The target is orotidine 5'-phosphate decarboxylase from Lactobacillus johnsonii.

Target sequence: MSRPVIVALDLDNEKKLNELLPKLGKPENVFIKIGMELFFNEGPKIVKQLSEQGYQIFLDLKMNDIPNTVYNGAKALARLGITYTTVHALGGSQMIKAAKDGLIAGTPIDKNVPKLLAVTELTSISDEILHYEQNCNLSMNDQVLSLATTAKKAGADGVICSPLEVKDLRQKVGEDFLYVTPGIRPAGNAKDDQSRVATPLQAKEWGSTAIVVGRPITLATDPEAAYEAIKKEFN

Starting minibinder sequence: DDDYLDPEQYNFMLRQLRFYAARSERIDRLFARFLERHRDYFEENIPGFRFYREDGRTRFRGRGFFDV

The predicted pose of the binder on its target:
């Protein structure tokens, strides 16, 4: 089975969505990521409509609240026909378990339960913020490992992580876990900051189970061709 | 018709607004536009629900609906 390439749409309204999606190919071949901006601007109806059209959907809301709230939220989201969704691992194991239980409770008996991915530390969290503001005495690497381990034990199906972290996490947390990595761009793209990104081939070699790609697809002259090329490089 | 919104899905959205809107003025304004576009739906279908903007932020009122 091919490993998914998820298209980050980076847009906030239905008009832009309708202009882009036909350019990506047949819906059954397209896996998209919907973030907070589109979701809050258009509401959950747009997610359900896209699911009914055949798109696979990663609904990336990074749920973070008390357990009962996250349970009810996840239960509601499970009815939208999504494939992946997210919580913050920092919300703790009770919240993560509540999210997974909610997804199970809300999924119709004849449908697959959405996969729950845990976000470990946001890339904006420096070592100084981790130590002085989050009051954490672990190194960033050890904190990320601790959060991923806790998330797996709590019932998460995988994590969102840096492509640079995947090899180590797979070895220490397990290969029966999803490692979904953003920050992926093809080699040689004009104006790319090559020092901060990984290629689809590198992500393949390091063991990413899925990758998230934005502008290299959405702003390409031929988005479908770019999408298919990245799928081929990653698989 | 444009009334395909599931009340439980909107309850989730409204509860999440507190977290994300506090951290992003852009997210708050996007959701405020969505709520204004559908004001009649929310006020007719969610008992006690009202929303307004105060000091550049979206505020909600509704019995039990917005508790955490």
């Amino acid at each position: 089975m091919s490993r998914p390439v998820i298209v980050a749409l980076d847009l906030d309204n239905e008009k832009k969505l309708n202009e882009l999606l036909p350019k990506l190919g047949k819906p059954e071949n397209v896996f998209i990521k919907i973030g907070m901006e589109l979701f809050f601007n258009e509401g959950p109806k747009i997610v359900k409509q896209l699911s009914e059209q055949g798109y696979q959907i990663f609904l990336d809301l990074k749920m973070n609240d008390i357990p009962n709230t996250v349970y009810n939220g996840a239960k509601a989201l499970a009815r939208l026909g999504i494939t992946y969704t997210t919580v913050h691992a920092l919300g703790g194991s009770q919240m993560i378990k509540a999210a997974k239980d909610g997804l199970i409770a809300g999924t119709p008996i004849d449908k697959n339960v959405p996969k729950l991915l845990a976000v470990t530390e946001l890339t904006s969290i420096s070592d100084e913020i981790l130590h002085y503001e989050q009051n954490c005495n672990l190194s960033m690497n050890d904190q990320v490992l601790s959060l991923a381990t806790t998330a797996k034990k709590a019932g998460a199906d995988g994590v969102i992580c840096s492509p640079l972290e995947v090899k180590d996490l797979r070895q220490k947390v397990g290969e029966d876990f999803l490692y979904v990595t953003p920050g992926i761009r093809p080699a040689g793209n004009a104006k790319d900051d090559q020092s901060r990104v990984a290629t689809p081939l590198q992500a393949k070699e390091w063991g990413s189970t899925a990758i998230v790609v934005g502008r290299p697809i959405t702003l390409a002259t031929d988005p479908e061709a770019a999408y298919e090329a990245i799928k081929k490089e990653f698989n | 018709d444009d009334d395909y919104l599931d009340p439980e899905q909107y309850n989730f959205m409204l509860r999440q607004l507190r977290f994300y809107a506090a951290r992003s003025e852009r997210i708050d304004r996007l959701f405020a536009r969505f709520l204004e576009r559908h004001r009649d739906y929310f006020e007719e279908n969610i008992p006690g629900f009202r929303f307004y903007r105060e000091d550049g932020r979206t505020r909600f009122r509704g019995r039990g609906f917005f508790d955490v």

Every gain, loss and neutral effect described here, like every structure, is computed rather than measured.

## Mutant 1

The starting binder receives p.Asp6Gln in a loop and p.Phe31Ile in helix 2, and the pair is predicted to be neutral. One mutation removes a negative charge, the other an aromatic ring. The model cannot place either design reliably on the target, so there are no contacts to compare. The start remains the running best.

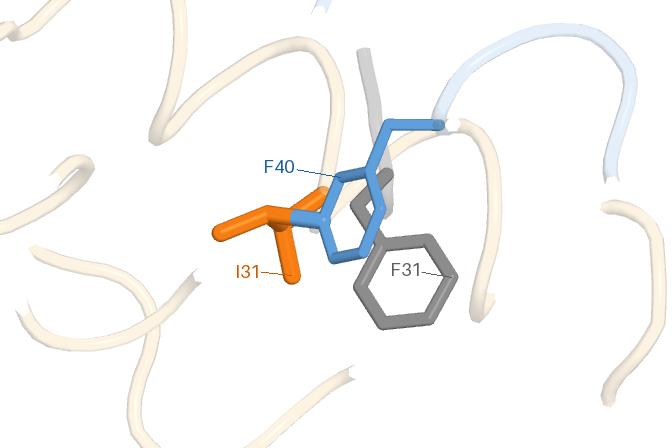
Binder mutation p.Phe31Ile, with the old side chain in gray, the new one in orange and target Phe40 in blue. In every panel, a dashed line is a polar contact in that particular model; a bond that most other predictions lack is treated as absent in the text.

## Mutant 2

The loop mutation p.Tyr4Phe joins p.Gln9Phe, p.Phe12Leu and p.Leu14Ser in helix 1. By the model, this mutant is no more likely to bind than the start. Redistributing hydrophobic side chains along the helix leaves the binding mode unresolved, and nothing is kept.

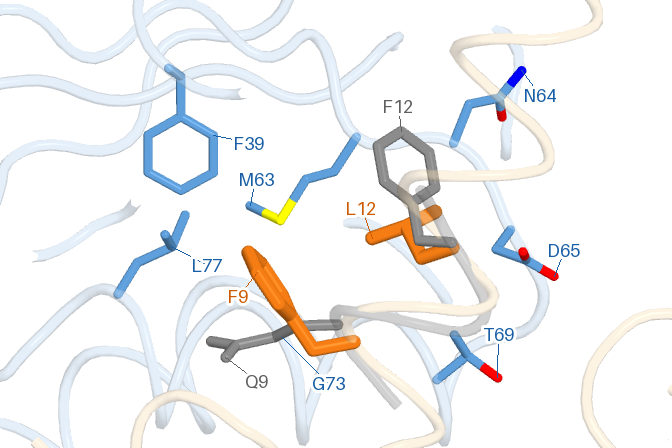
Binder mutations p.Phe12Leu and p.Gln9Phe, with the old binder overlaid on the new pose, and target residues including Phe39, Met63, Gly73 and Leu77.

## Mutant 3

Combining p.Tyr10Arg in helix 1, p.Glu25Pro in helix 2, p.Arg50Ala in strand 1 and p.Arg63Glu in a loop has no predicted effect. Charges shift and proline restricts the backbone, but the binder's placement stays uncertain. The start is retained.

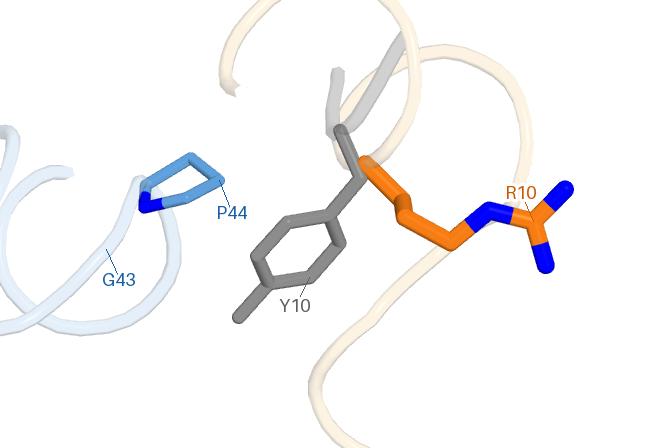
Binder mutation p.Tyr10Arg, with target Gly43 and Pro44.

## Mutant 4

Helix 1 takes p.Gln9Tyr and p.Gln16Ile, while helix 2 takes p.Phe31Val and p.Phe34Ala. The mutant comes out level with the start in the prediction. The first helix becomes more hydrophobic and the second loses bulk, without a credible complex emerging. These mutations are dropped.

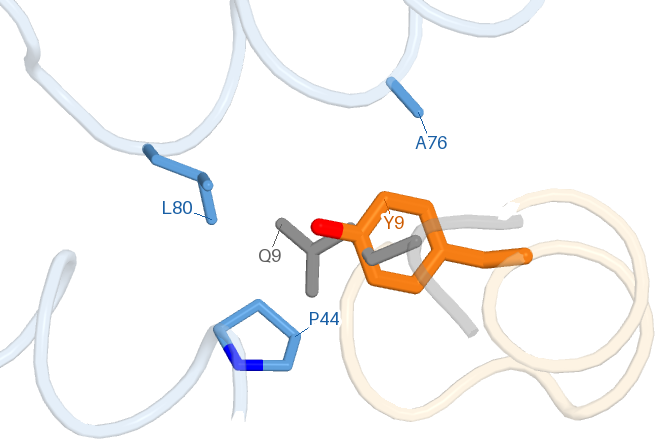
Binder mutation p.Gln9Tyr, with target Pro44, Ala76 and Leu80.

## Mutant 5

Here p.Gln9Phe in helix 1 accompanies p.Ser24Asp in a loop and p.Arg26Glu and p.Ile27Glu in helix 2. The set is predicted to be neutral. It makes the beginning of helix 2 strongly acidic, but gives no dependable interface to interpret, and the start stays in place.

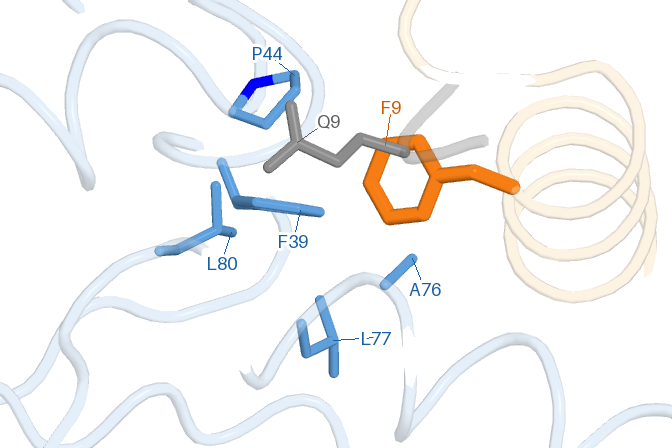
Binder mutation p.Gln9Phe, with target Phe39, Pro44, Ala76, Leu77 and Leu80.

## Mutant 6

With p.Met13Leu and p.Tyr20Val, both in helix 1, the prediction is as poor as before. Branched aliphatic side chains replace a flexible thioether and a phenol, and the binder still has no well-defined position. Neither mutation is carried forward.

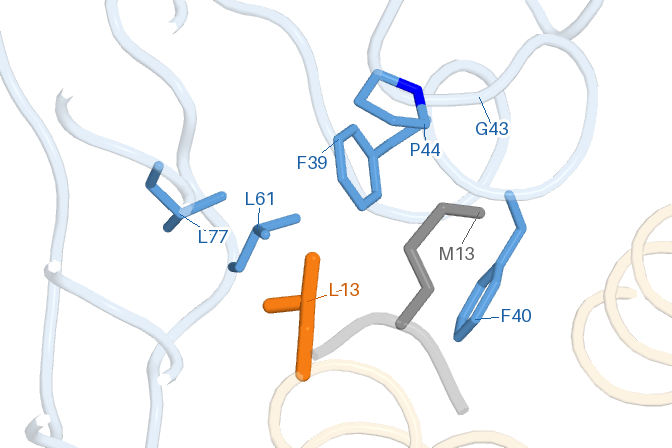
Binder mutation p.Met13Leu, with target residues including Phe39, Phe40 and Pro44.

## Mutant 7

This mutant carries p.Asp6Glu in a loop, p.Tyr10Val and p.Phe12Thr in helix 1, and p.Phe31Leu in helix 2. It is neither more nor less likely to bind, by the model. Lengthening the acidic side chain and trading aromatic rings for smaller groups leaves the docking uncertain, so the start is still the running best.

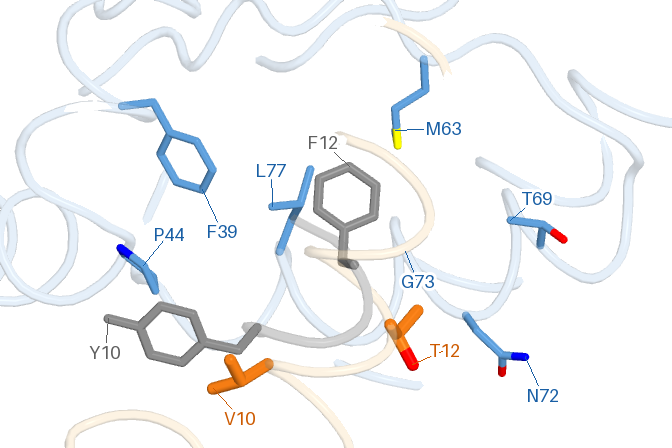
Binder mutations p.Phe12Thr and p.Tyr10Val, with target residues including Pro44, Met63, Gly73 and Leu77.

## Mutant 8

Together, p.Met13Ser in helix 1 and p.Leu30Met, p.Phe34Leu and p.Arg37Ala in helix 2 are predicted to be neutral. These mostly smaller side chains yield no trustworthy complex and are discarded. A tie between poorly placed designs says little about whether these positions matter once an interface forms.

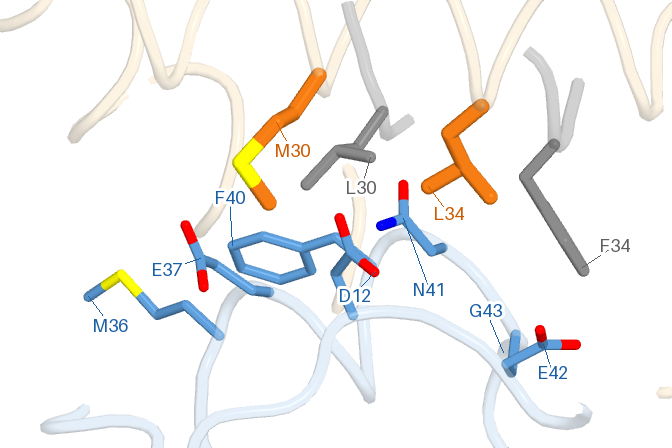
Binder mutations p.Leu30Met and p.Phe34Leu, with target residues including Glu37, Phe40 and Asn41.

## Mutant 9

The loop mutation p.Asp6Thr is paired with p.Gln9Met in helix 1. By the model, this mutant is far more likely to bind, and it becomes the running best.

The binder now has a defined position. Its Met9 lies against target Pro44, Ala76 and Leu77, while its Thr6 only grazes target Arg79. Methionine is flexible and nonpolar, so it plausibly suits this hydrophobic patch better than glutamine's amide. Phenylalanine and tyrosine brought no improvement here, perhaps because of their shape, though other mutations accompanied them. The contacts point to Met9, but the loss of the binder's Asp6 charge may also contribute.

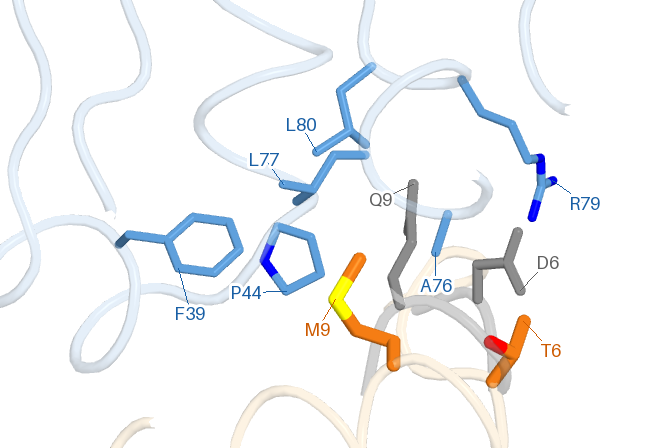
Binder mutations p.Gln9Met and p.Asp6Thr, with target residues including Pro44, Ala76, Leu77 and Arg79.

## Mutant 10

Adding p.Phe12Leu in helix 1 and p.Arg50Glu in strand 1 has a slightly positive predicted effect, and both enter the running best.

Binder Leu12 keeps phenylalanine's contacts with target Met63, Gly73 and Leu77, but no longer reaches Leu61. Binder position 50 makes no lasting contact with either charge. Elsewhere, binder Glu8 meets target Asn72, and binder Arg15 gives up a hydrogen bond to target Thr69 while settling against Asp65. The small gain cannot be assigned to either mutation.

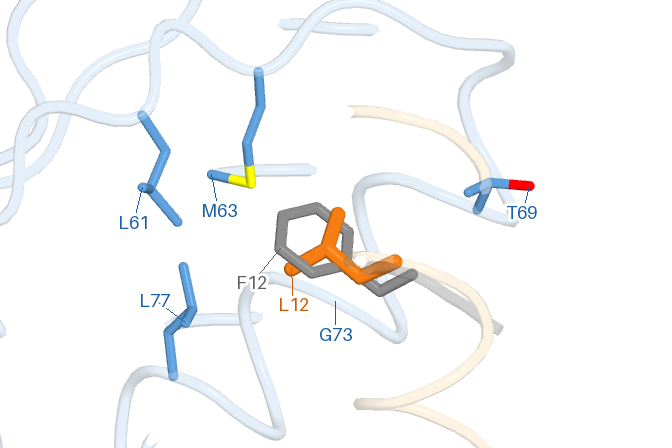
Binder mutation p.Phe12Leu, with target Leu61, Met63, Thr69, Gly73 and Leu77.

## Mutant 11

With p.Leu17Phe in helix 1 and p.Arg37Leu in helix 2, the mutant comes out slightly behind in the prediction and is set aside.

Binder residue 17 rests on target Phe40 in both forms. Binder Arg37 donates a hydrogen bond to the backbone of target Asn41, which a leucine side chain cannot do. Binder Asp2 also leaves target Pro44 and Lys45 for a salt bridge with Arg79, while binder Arg15 regains target Thr69 and binder Gln16 meets target Phe40. The missing Asn41 bond is a plausible cost, though it is not tested alone.

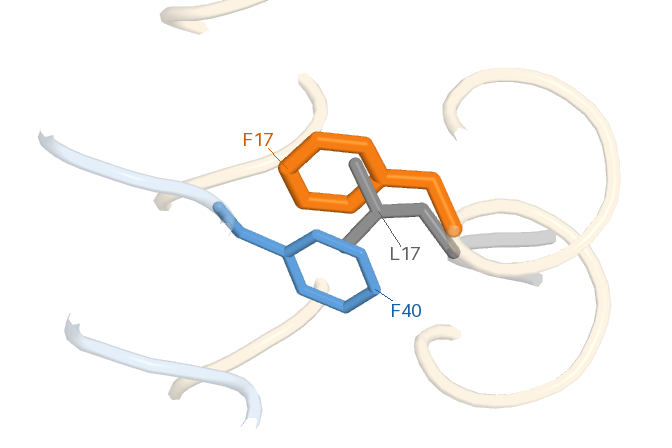
Binder mutation p.Leu17Phe, with target Phe40.

## Mutant 12

The mutations are p.Tyr4Glu in the N-terminal loop and p.Phe19Tyr in helix 1. They are predicted to destabilize the complex greatly, so the running best stands.

Binder Tyr4 nestles against target Pro44, Lys48 and Leu80, whereas Glu4 finds no stable partner. A carboxylate is a poor substitute for a broad ring on this largely nonpolar surface, which probably explains much of the drop. Binder Asp2 also loses target Pro44 and Lys45.

Binder Tyr19 keeps the contact with target Asn64 and adds a hydrogen bond to it. Binder Asp3 and Arg26 gain salt bridges to target Lys45 and Asp12, respectively, and binder Gln16 touches target Phe40. New polar contacts, it seems, need not make up for lost packing.

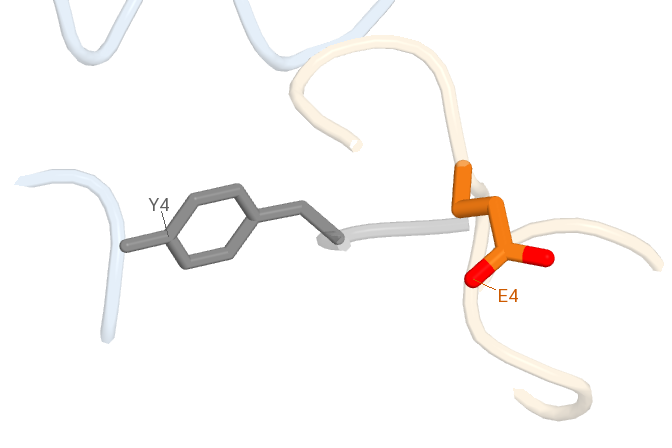
Binder mutation p.Tyr4Glu, with the old binder overlaid on the new pose and no target residue near enough to draw.

## Mutant 13

In helix 1, p.Met9Leu comes with the reversion p.Leu12Phe. The pair is predicted to be roughly neutral and is not kept.

Binder Leu9 covers target Pro44, Ala76 and Leu77 as methionine does, suggesting that the patch accepts either side chain. Binder Phe12 retains target Met63 and Gly73 but loses Leu77. Binder Gln16 gains a hydrogen bond to the backbone of target Leu61 and contact with Met63, and binder Val68 reaches target Ile66, while binder Met13 leaves target Pro44. These gains and losses may cancel.

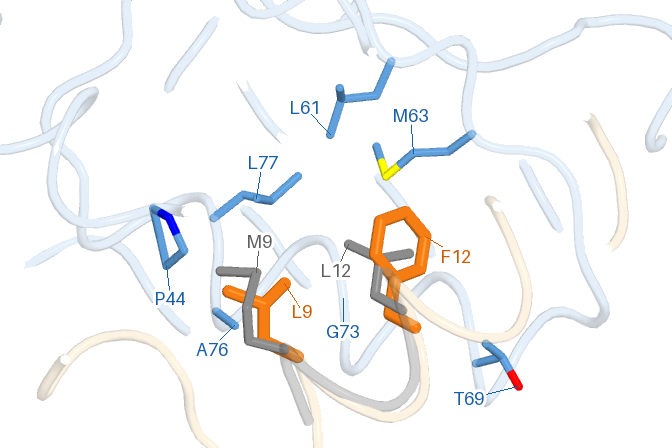
Binder mutations p.Met9Leu and p.Leu12Phe, with target residues including Pro44, Met63, Gly73, Ala76 and Leu77.

## Mutant 14

Now p.Leu12Phe in helix 1 is combined with p.Ile27Leu and p.Leu30Val in helix 2 and p.Phe66Ser in a loop. The set is predicted to be beneficial and gives a new running best.

Binder Phe12 adds target Leu61 to its contacts with Met63, Gly73 and Leu77. Binder Leu27 sits against target Met36 and Glu37, which isoleucine only brushed, while the binder's shorter Val30 releases target Glu37 and keeps Phe40 and Asn41. Binder position 66 has no persistent contact before or after. Packing is lost between binder Glu8 and target Asn72, and between binder Arg15 and target Asp65.

Since Phe12 showed no clear advantage in mutants 10 and 13, a closer fit of helix 2 is a reasonable inference, but no mutation is isolated.

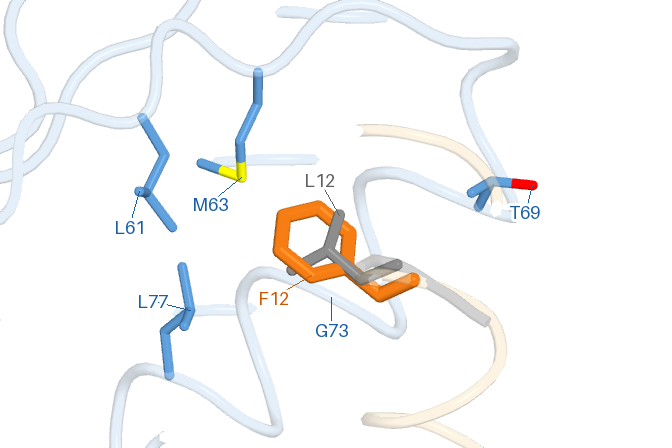
Binder mutation p.Leu12Phe, with target Leu61, Met63, Thr69, Gly73 and Leu77.

## What the predictions favor

Mutant 14 is the best design overall and, by the model, far more likely to bind than the start. It carries p.Asp6Thr, p.Gln9Met, p.Ile27Leu, p.Leu30Val, p.Arg50Glu and p.Phe66Ser, and its interface is confidently predicted.

Final sequence: DDDYLTPEMYNFMLRQLRFYAARSERLDRVFARFLERHRDYFEENIPGFEFYREDGRTRFRGRGFSDV

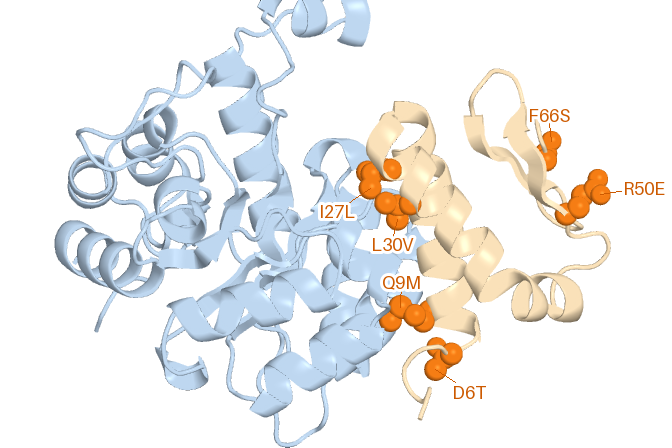
The whole final complex, with the target in pale blue, the binder in pale orange and side chains that differ from the start as orange spheres.

The predictions favor a hydrophobic face on helix 1. Methionine, or probably leucine, at binder position 9 covers target Pro44, Ala76 and Leu77, and phenylalanine or leucine at 12 covers target Met63 and Gly73. Binder Met13 and Leu17 meet target Phe40. On either side, the binder's Tyr4 ring lies on target Pro44 and Leu80, and its aliphatic Leu27 and Val30 fit against target Met36 and Phe40, respectively.

Polar groups complete the modelled interface. Binder Arg15 forms a salt bridge with target Asp65, as binder Arg26 does with target Asp10 and Glu37. Hydrogen bonds link binder Gln16 to the target's Asn64 backbone, binder Tyr20 to the target's Lys62 backbone and His88, and binder Arg33 and Arg37 to target Asn41.

Every mutation was tried alongside others, so single-position advice is tentative. The predictions argue most strongly against replacing the binder's Tyr4 with glutamate or leaving glutamine at position 9, and mildly against replacing its Arg37 with leucine. They favor securing the nonpolar packing before adding hydrogen bonds or salt bridges.